Antibody Fv designs against the entry exclusion lipoprotein TrbK

The surface this antibody covers on TrbK, an entry exclusion lipoprotein from Gammaproteobacteria, is mostly helical, with two adjacent glutamates among aromatic and aliphatic side chains. All structures and binding changes here are computed predictions, not experimental observations.

Target: MRLSLLALFSITLFACNEESKEMTVYDYLVNKPLLDSDMQNCISGKENNVHKCDIVKSAYNRYNFFEEGLYSEKDLKEFGKK

Starting Fv: VH: QVQLVQSGAEVKKPGSSVKVSCKASGYTFSSSNIHWVRQAPGQGLEWMGIILVFFDATYYNQRFKGRVTITADESTSTAYMELSSLRSEDTAVYYCARPSEDYYAIAYWGQGTLVTVSS VL: DIVMTQTPLSLSVTPGQPASISCRSSQSLVNVVGRIMLHWYLQKPGQSPQLLIYKASNRASGVPDRFSGSGSGTDFTLKISRVEAEDVGVYYCMQQYQAPRTFGQGTKLEIK

In silico complex, binder last:
């Protein structure tokens, strides 16, 4: 009776993080914990992607209007466009 | 501790204007919005408008369109509500109020300012 | 404008008995993130309003646990499990779904 020993080699050569899905202004408005975390990273320079941080800052500046119910459904749809 | 202290009671004639002040303390003034709400004698609460102090942006209840102006002076930590072309039905207690930071619901209220409009 | 309708407009309650106040909105108050933008206030005689319940069911800081809120969509309820003398006043629901903010007409609670 033959036992085949398959060595499972963990492929650890993918040290590169998978690129995260691009978030919209809307995506940040509906996820306050992520908005706060990414805003902190953008302010500190821990995150340095200019396009991503522009989206984060836009959502951060709009969050107060959003919480106060000052955006229409049409406005929110517009914030969901890339 | 958060406090909102309003100016004193006023008696006004029809056709004039009133400007009520709301002095804020116990927090960074620009970090929160200021709402204005009024209550006619024996009646319910009526929302007048909001100023988003950080943005210097205002939104008004359309019932007051053209008669209400809400402003803020950051150097004195004071919000103002001015109501023009006063009528007898504008007799009310006027409140300033701000939301709680934790849950964004209006939670801190001034003591109220009685404005009496009489001929 | 969103119309807020409270029932009853007046309650007379024996101390220690429960009370229930209904609030109905002319449209859903559930926003795009699933938050229920409905709050309850108590105005005691001679005082400014005070927040009791935020976002339909959450007690504000310092509010006794005999107060509870429930509901979603257009129908909301404030309950007091055992009314105490200090609960006298006018109860208002208010919507924060959109501007202008609007209040219910108020429910006056009295002790028998």
């Amino acid at each position: 009776m033959r036992l085949s020993l398959l060595a499972l080699f963990s492929i650890t050569l993918f040290a590169c993080n998978e690129e995260s899905k691009e978030m919209t202004v809307y995506d940040y408005l509906v996820n306050k914990p992520l908005l706060d975390s990414d805003m902190q990273n953008c302010i500190s320079g821990k995150e340095n992607n200019v396009h991503k941080c522009d989206i984060v800052k836009s959502a951060y500046n709009r969050y107060n209007f959003f919480e106060e119910g000052l955006y229409s459904e049409k406005d929110l749809k517009e914030f969901g466009k890339k | 501790q958060v406090q909102l202290v309003q100016s004193g009671a006023e008696v006004k004639k029809p056709g004039s204007s009133v400007k009520v002040s709301c002095k804020a303390s116990g927090y960074t003034f620009s970090s929160s919005n200021i709402h204005w709400v009024r209550q006619a004698p024996g009646q319910g609460l009526e929302w007048m408008g909001i100023i988003l102090v950080f943005f210097d942006a205002t939104y008004y209840n359309q019932r007051f369109k053209g008669r209400v102006t809400i402003t803020a002076d950051e150097s004195t930590s004071t919000a103002y509500m001015e109501l023009s072309s006063l009528r007898s039905e504008d007799t009310a207690v006027y409140y300033c109020a701000r939301p709680s930071e934790d849950y964004y619901a209006i939670a801190y209220w001034g003591q109220g300012t009685l404005v009496t409009v009489s001929s | 404008d969103i119309v807020m309708t409270q029932t009853p407009l007046s309650l007379s309650v024996t101390p220690g008995q429960p009370a229930s106040i209904s609030c109905r909105s002319s449209q859903s108050l559930v926003n795009v993130v699933g938050r229920i933008m409905l709050h309850w206030y108590l105005q005691k005689p001679g005082q400014s309003p005070q927040l009791l319940i935020y976002k339909a069911s959450n007690r504000a800081s310092g509010v006794p646990d005999r107060f509870s809120g429930s509901g979603s969509g257009t129908d909301f309820t404030l309950k007091i499990s055992r009314v105490e003398a200090e609960d006298v006043g006018v109860y208002y629901c208010m919507q924060q779904y959109q501007a202008p903010r609007t209040f219910g007409q108020g429910t006056k609670l009295e002790i028998k």

Binder residues are marked HC (heavy chain) or LC (light chain), and unmarked residues belong to the target. Numbering is sequential along each chain and follows no antibody scheme.

The first design changes Q to H at LC position 96, where the glutamine hydrogen-bonds to the E67 backbone. Once the edit is made, the predicted interaction is greatly strengthened, and this becomes the working design. Histidine makes the same bond, so the contacts do not explain the gain.

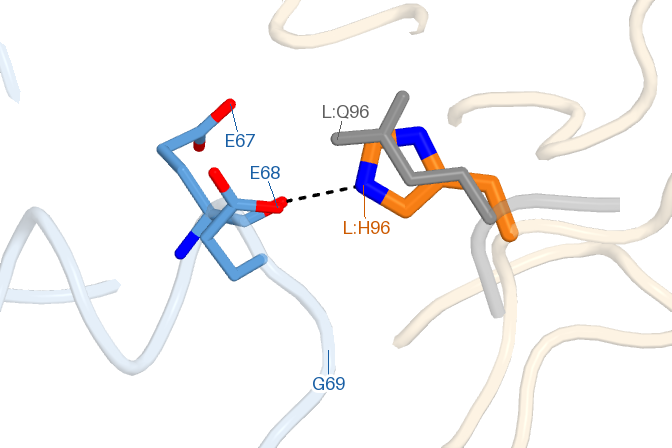
Q to H at LC position 96 beside E67, E68 and G69, with the old side chain gray, the new one orange and target residues blue. In every panel, a dashed line is a polar contact in that particular model; the discussion ignores those that don't recur across predictions.

Design 2 changes F to Y at HC position 55, V to A at LC position 33 and M to K at LC position 37. The phenylalanine rests on N61 and F65, the valine touches V30, and the methionine has no steady partner. Predicted binding is better, and all three edits join the working design. The tyrosine adds a hydrogen bond to the N61 backbone, the alanine touches V30 and F66, and the lysine engages both the carboxylate and backbone of E67. LC H96 shifts to E68. The new polar bonds plausibly help, though no edit is isolated.

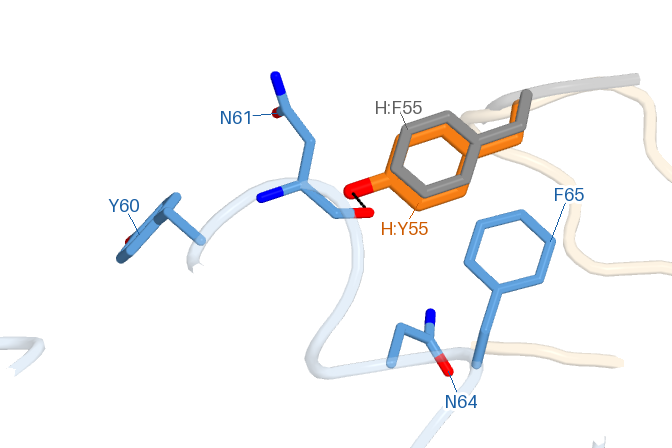
F to Y at HC position 55, with Y60, N61, N64 and F65.

Design 3 changes Y to F at HC position 55, K to M at LC position 37 and H to Q at LC position 96, residues bonded to N61, E67 and E68 respectively. Carrying these edits, the binder is predicted to be badly impaired. Glutamine bonds to the E67 backbone, but that apparently cannot replace the lost salt bridge and the bonds to N61 and E68.

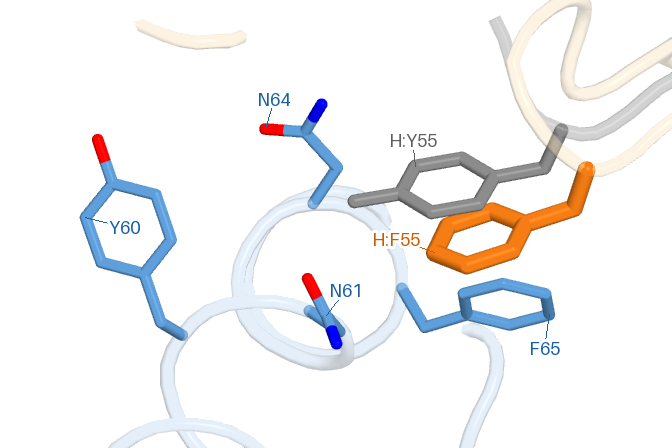
Y to F at HC position 55, with Y60, N61, N64 and F65.

Design 4 changes V to F at LC position 32 and R to H at LC position 35. The valine nestles among Y26, V30, F66 and L76, while the arginine bonds to Y63 and pairs with E67. With these edits, recognition is expected to deteriorate. Phenylalanine reaches only Y26 and L76, and histidine offers just a hydrogen bond to E67. Poorer fit, lost charge or both could be responsible.

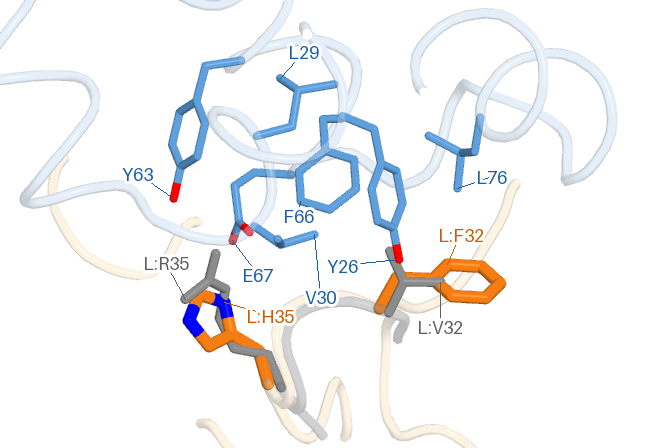
V to F at LC position 32 and R to H at LC position 35, with Y26, V30, Y63, F66, E67 and L76.

Design 5 changes Y to F at HC position 59, which lies against F65 and L70. The prediction puts it about level with the working design, which keeps its tyrosine. Both contacts survive, suggesting that the hydroxyl matters little.

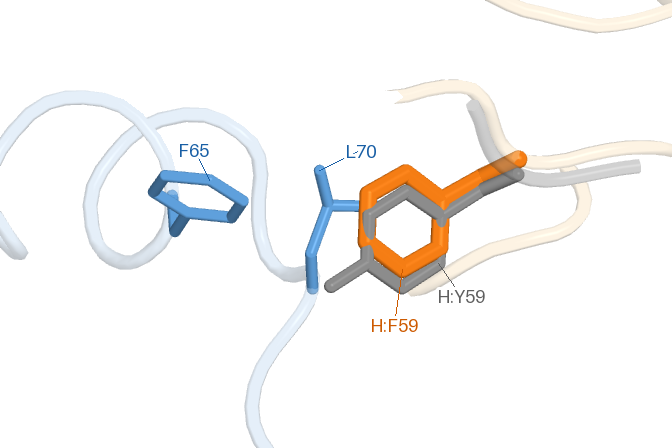
Y to F at HC position 59, with F65 and L70.

Design 6 changes Y to F at HC position 55, over N61 and F65, and A to V at LC position 33, against V30 and F66. The computed consequence is weaker binding. Both residues keep their packing partners, but the N61 hydrogen bond goes, and LC V32 loses Y26 and V30. Since LC K37 is still present, the tyrosine, the alanine or both seem to contribute in their own right.

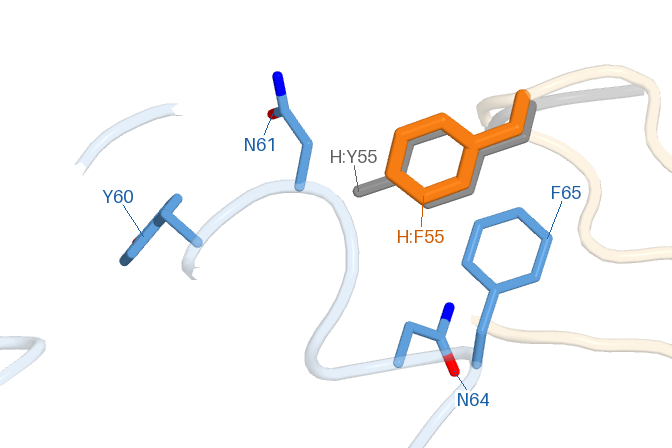
Y to F at HC position 55, with Y60, N61, N64 and F65.

Design 7 changes Y to T at HC position 55, replacing the ring over N61 and F65. Once this edit is made, the modelled interaction is undermined. Threonine finds no steady contact, probably because it is too short, and nearby HC L52 and HC A57 lose some packing too.

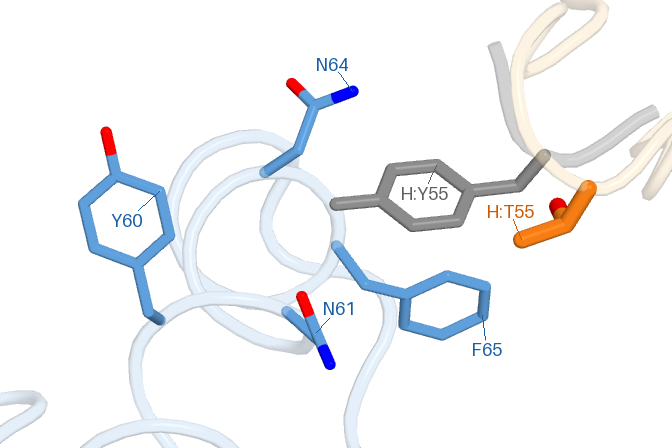
Y to T at HC position 55, with Y60, N61, N64 and F65.

Design 8 makes three HC edits: N to F at position 33, H to E at position 35 and Y to W at position 55. The asparagine bonds to N64 and E68, the histidine to E68 and the tyrosine to N61. Predicted binding is worse than the working design's. All those bonds disappear, although phenylalanine leans on N64 and E68 and tryptophan on F65. The new glutamate sits close to E68 and probably repels it.

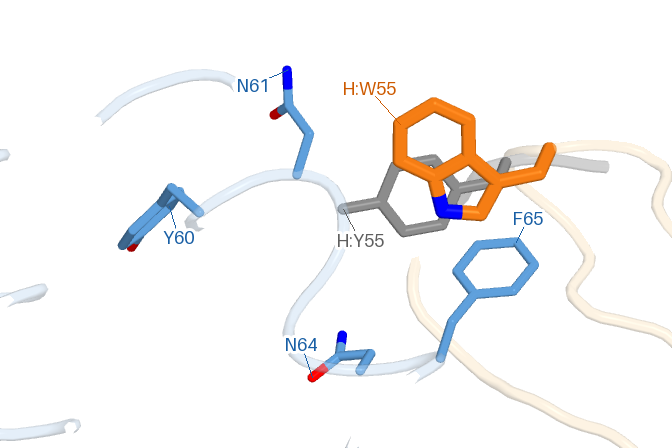
Y to W at HC position 55, with Y60, N61, N64 and F65.

Design 9 changes N to T at HC position 33, V to L at LC position 32 and Q to Y at LC position 98. The asparagine bonds to N64 and E68, the valine occupies its hydrophobic patch, and the glutamine grazes G69. With these edits, the binder is severely impaired in the model. Threonine keeps E68 but loses N64, and tyrosine reaches S72 and E73. Leucine loses V30 and F66, as phenylalanine does, hinting that larger residues fit that patch poorly.

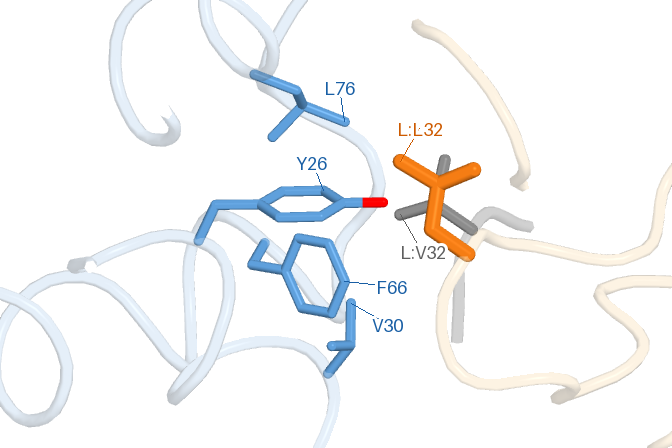
V to L at LC position 32, with Y26, V30, F66 and L76.

Design 10 makes three LC edits: K to L at position 37, H to G at position 96 and R to I at position 101. The lysine pairs with E67, and the other two bond to E68. Recognition is expected to deteriorate sharply. No reliable binding geometry emerges, perhaps because so many partners of the glutamates vanish together.

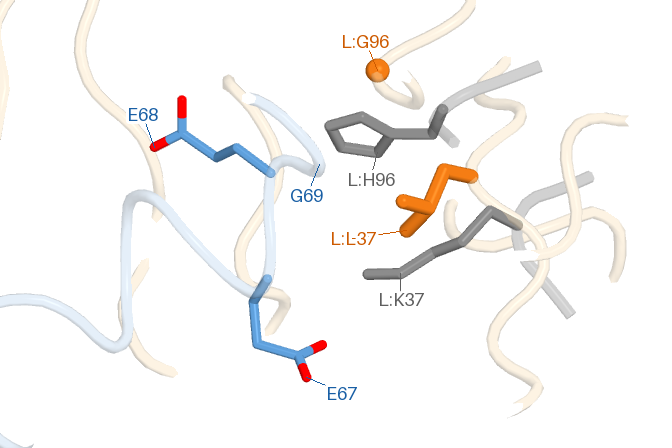
H to G at LC position 96 and K to L at LC position 37, with E67, E68 and G69.

Design 11 changes Y to H at HC position 55, A to F at LC position 33 and K to Y at LC position 37. The old residues meet N61 and F65, V30 and F66, and E67 respectively. The binder is predicted to be much looser. Histidine keeps only F65, phenylalanine moves to Y26 and L76, and tyrosine merely brushes F66. Lost polar bonds and crowding of LC V32 are both plausible causes.

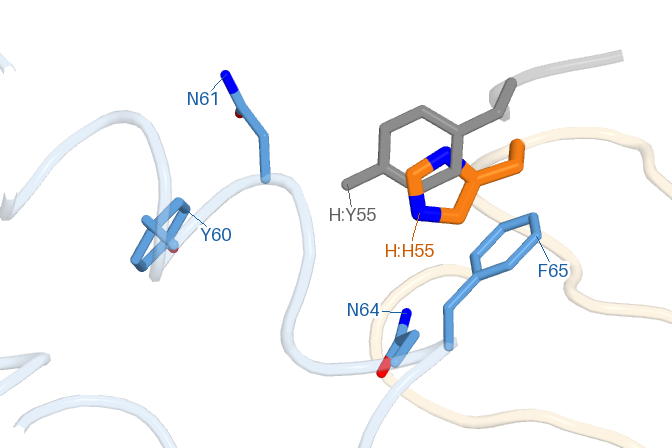
Y to H at HC position 55, with Y60, N61, N64 and F65.

Design 12 changes Y to V at HC position 59, against F65 and L70, and A to M at LC position 33, against V30 and F66. The computed consequence is far weaker binding. Valine retains only L70 and methionine only V30, while LC V32 loses F66 and L76. Both hydrophobic patches appear less well covered.

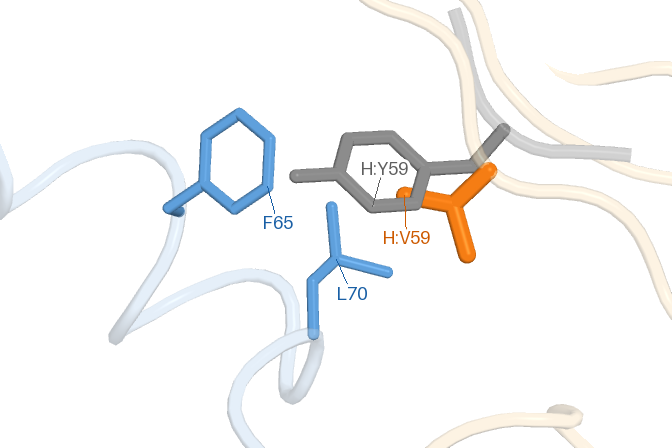
Y to V at HC position 59, with F65 and L70.

Design 13 changes only Y to L at HC position 59, over F65 and L70. Once leucine is in place, the predicted interaction is greatly weakened. It scarcely reaches L70 and misses F65, which HC A57 also loses. Since phenylalanine is tolerated, this position seems to need the reach and flat face of a ring.

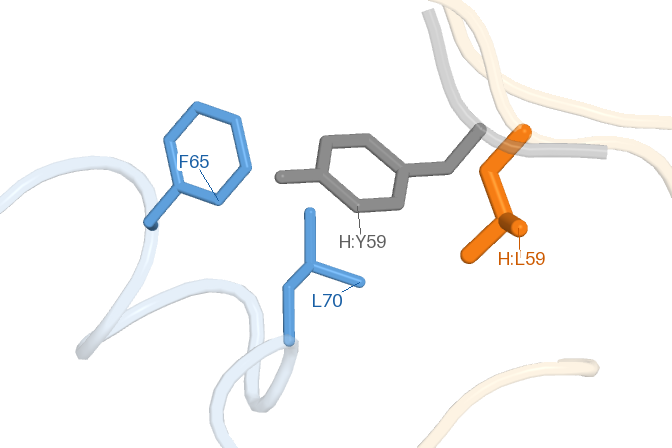
Y to L at HC position 59, with F65 and L70.

Design 14 changes H to N at HC position 35, which bonds to E68, and L to S at HC position 52, which touches N64, F65 and L70. Predicted binding is far worse. Asparagine hardly reaches E68 and serine keeps only F65, so the smaller side chains probably leave gaps.

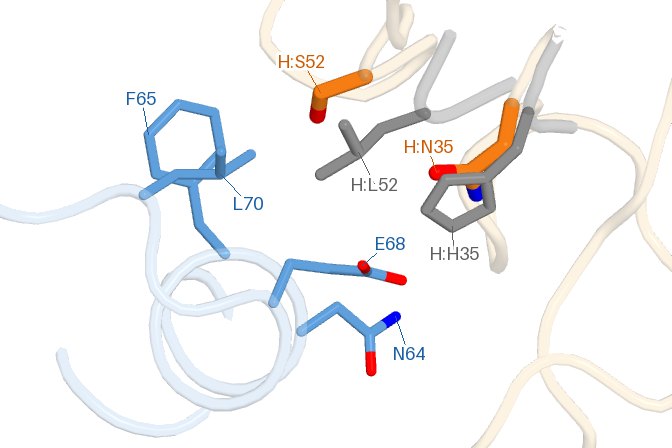
L to S at HC position 52 and H to N at HC position 35, with N64, F65, E68 and L70.

Design 15 changes V to I at HC position 53, which has no steady target contact, and R to L at LC position 101, which engages the backbone and carboxylate of E68. Carrying these edits, the binder improves in predicted binding and becomes the working design. Isoleucine also lacks a steady contact and leucine only grazes E68, but LC A99 gains a backbone-to-backbone hydrogen bond with G69. E68 may have enough partners without the arginine, though the contacts do not settle which edit helps.

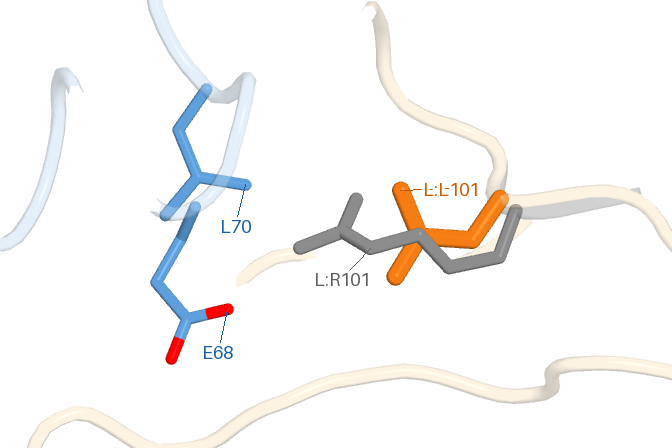
R to L at LC position 101, with E68 and L70.

Design 16 changes Y to N at HC position 55, V to S at LC position 32 and K to Y at LC position 37. The tyrosine covers N61, N64 and F65, the valine sits in the patch around F66, and the lysine holds E67. Recognition is expected to fall steeply. The model cannot place the binder with confidence, possibly because three separate anchors are removed.

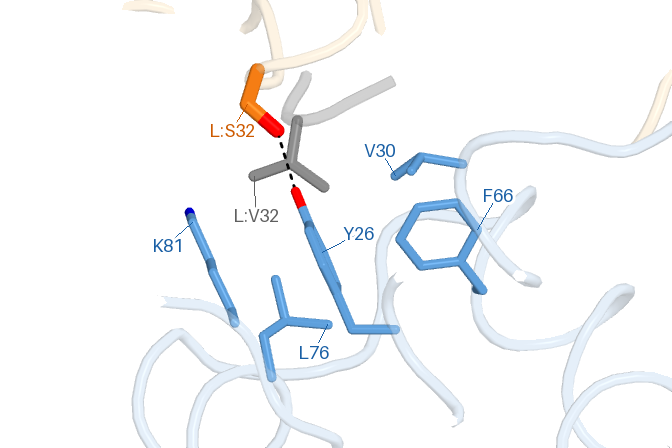
V to S at LC position 32, with Y26, V30, F66, L76 and K81.

Design 17 changes K to Q at LC position 37 and H to D at LC position 96, the partners of E67 and E68. The binder is predicted to be far looser, with no dependable structure to inspect. Removing a positive charge and adding a negative one beside two glutamates is the likely cause.

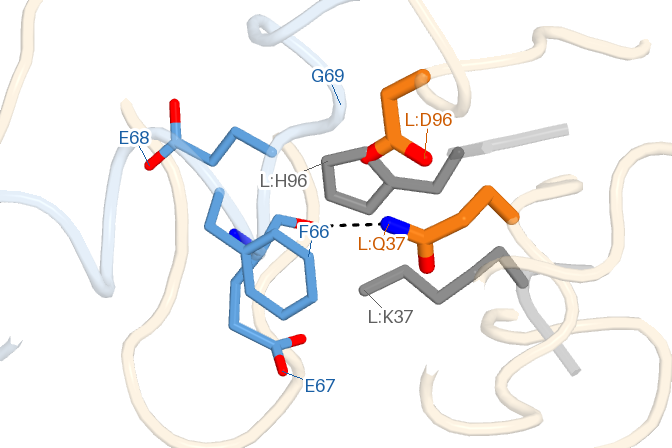
H to D at LC position 96 and K to Q at LC position 37, with F66, E67, E68 and G69.

The best overall is design 15, which has a confidently modelled interface and is predicted to bind far better than the start. It carries HC I53, HC Y55, LC A33, LC K37, LC H96 and LC L101.

Final Fv: VH: QVQLVQSGAEVKKPGSSVKVSCKASGYTFSSSNIHWVRQAPGQGLEWMGIILIFYDATYYNQRFKGRVTITADESTSTAYMELSSLRSEDTAVYYCARPSEDYYAIAYWGQGTLVTVSS VL: DIVMTQTPLSLSVTPGQPASISCRSSQSLVNVAGRIKLHWYLQKPGQSPQLLIYKASNRASGVPDRFSGSGSGTDFTLKISRVEAEDVGVYYCMQHYQAPLTFGQGTKLEIK

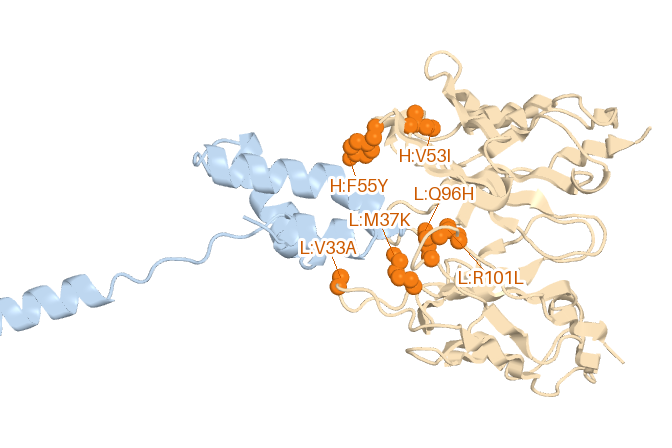
The final complex, with the target pale blue, the binder pale orange and side chains that differ from the start as orange spheres.

The predictions favor a binder that surrounds the two glutamates with complementary groups. E67 takes positive charge from LC R35 and LC K37, while E68 takes hydrogen bonds from HC N33, HC H35 and LC H96, with HC Y104 lying against both. The salt bridge from LC position 101 appears dispensable.

Around F65 and L70, they favor leucine at HC position 52, tyrosine or phenylalanine at HC position 59, and a tyrosine at HC position 55 that can bond to the N61 backbone. The patch formed by Y26, V30, F66 and L76 suits small hydrophobic residues, LC V32 and LC A33. Although much of the evidence comes from combined edits, the predictions argue against acidic residues near the glutamates, loss of LC K37, bulk at LC positions 32 and 33, and nonaromatic residues at HC positions 55 and 59.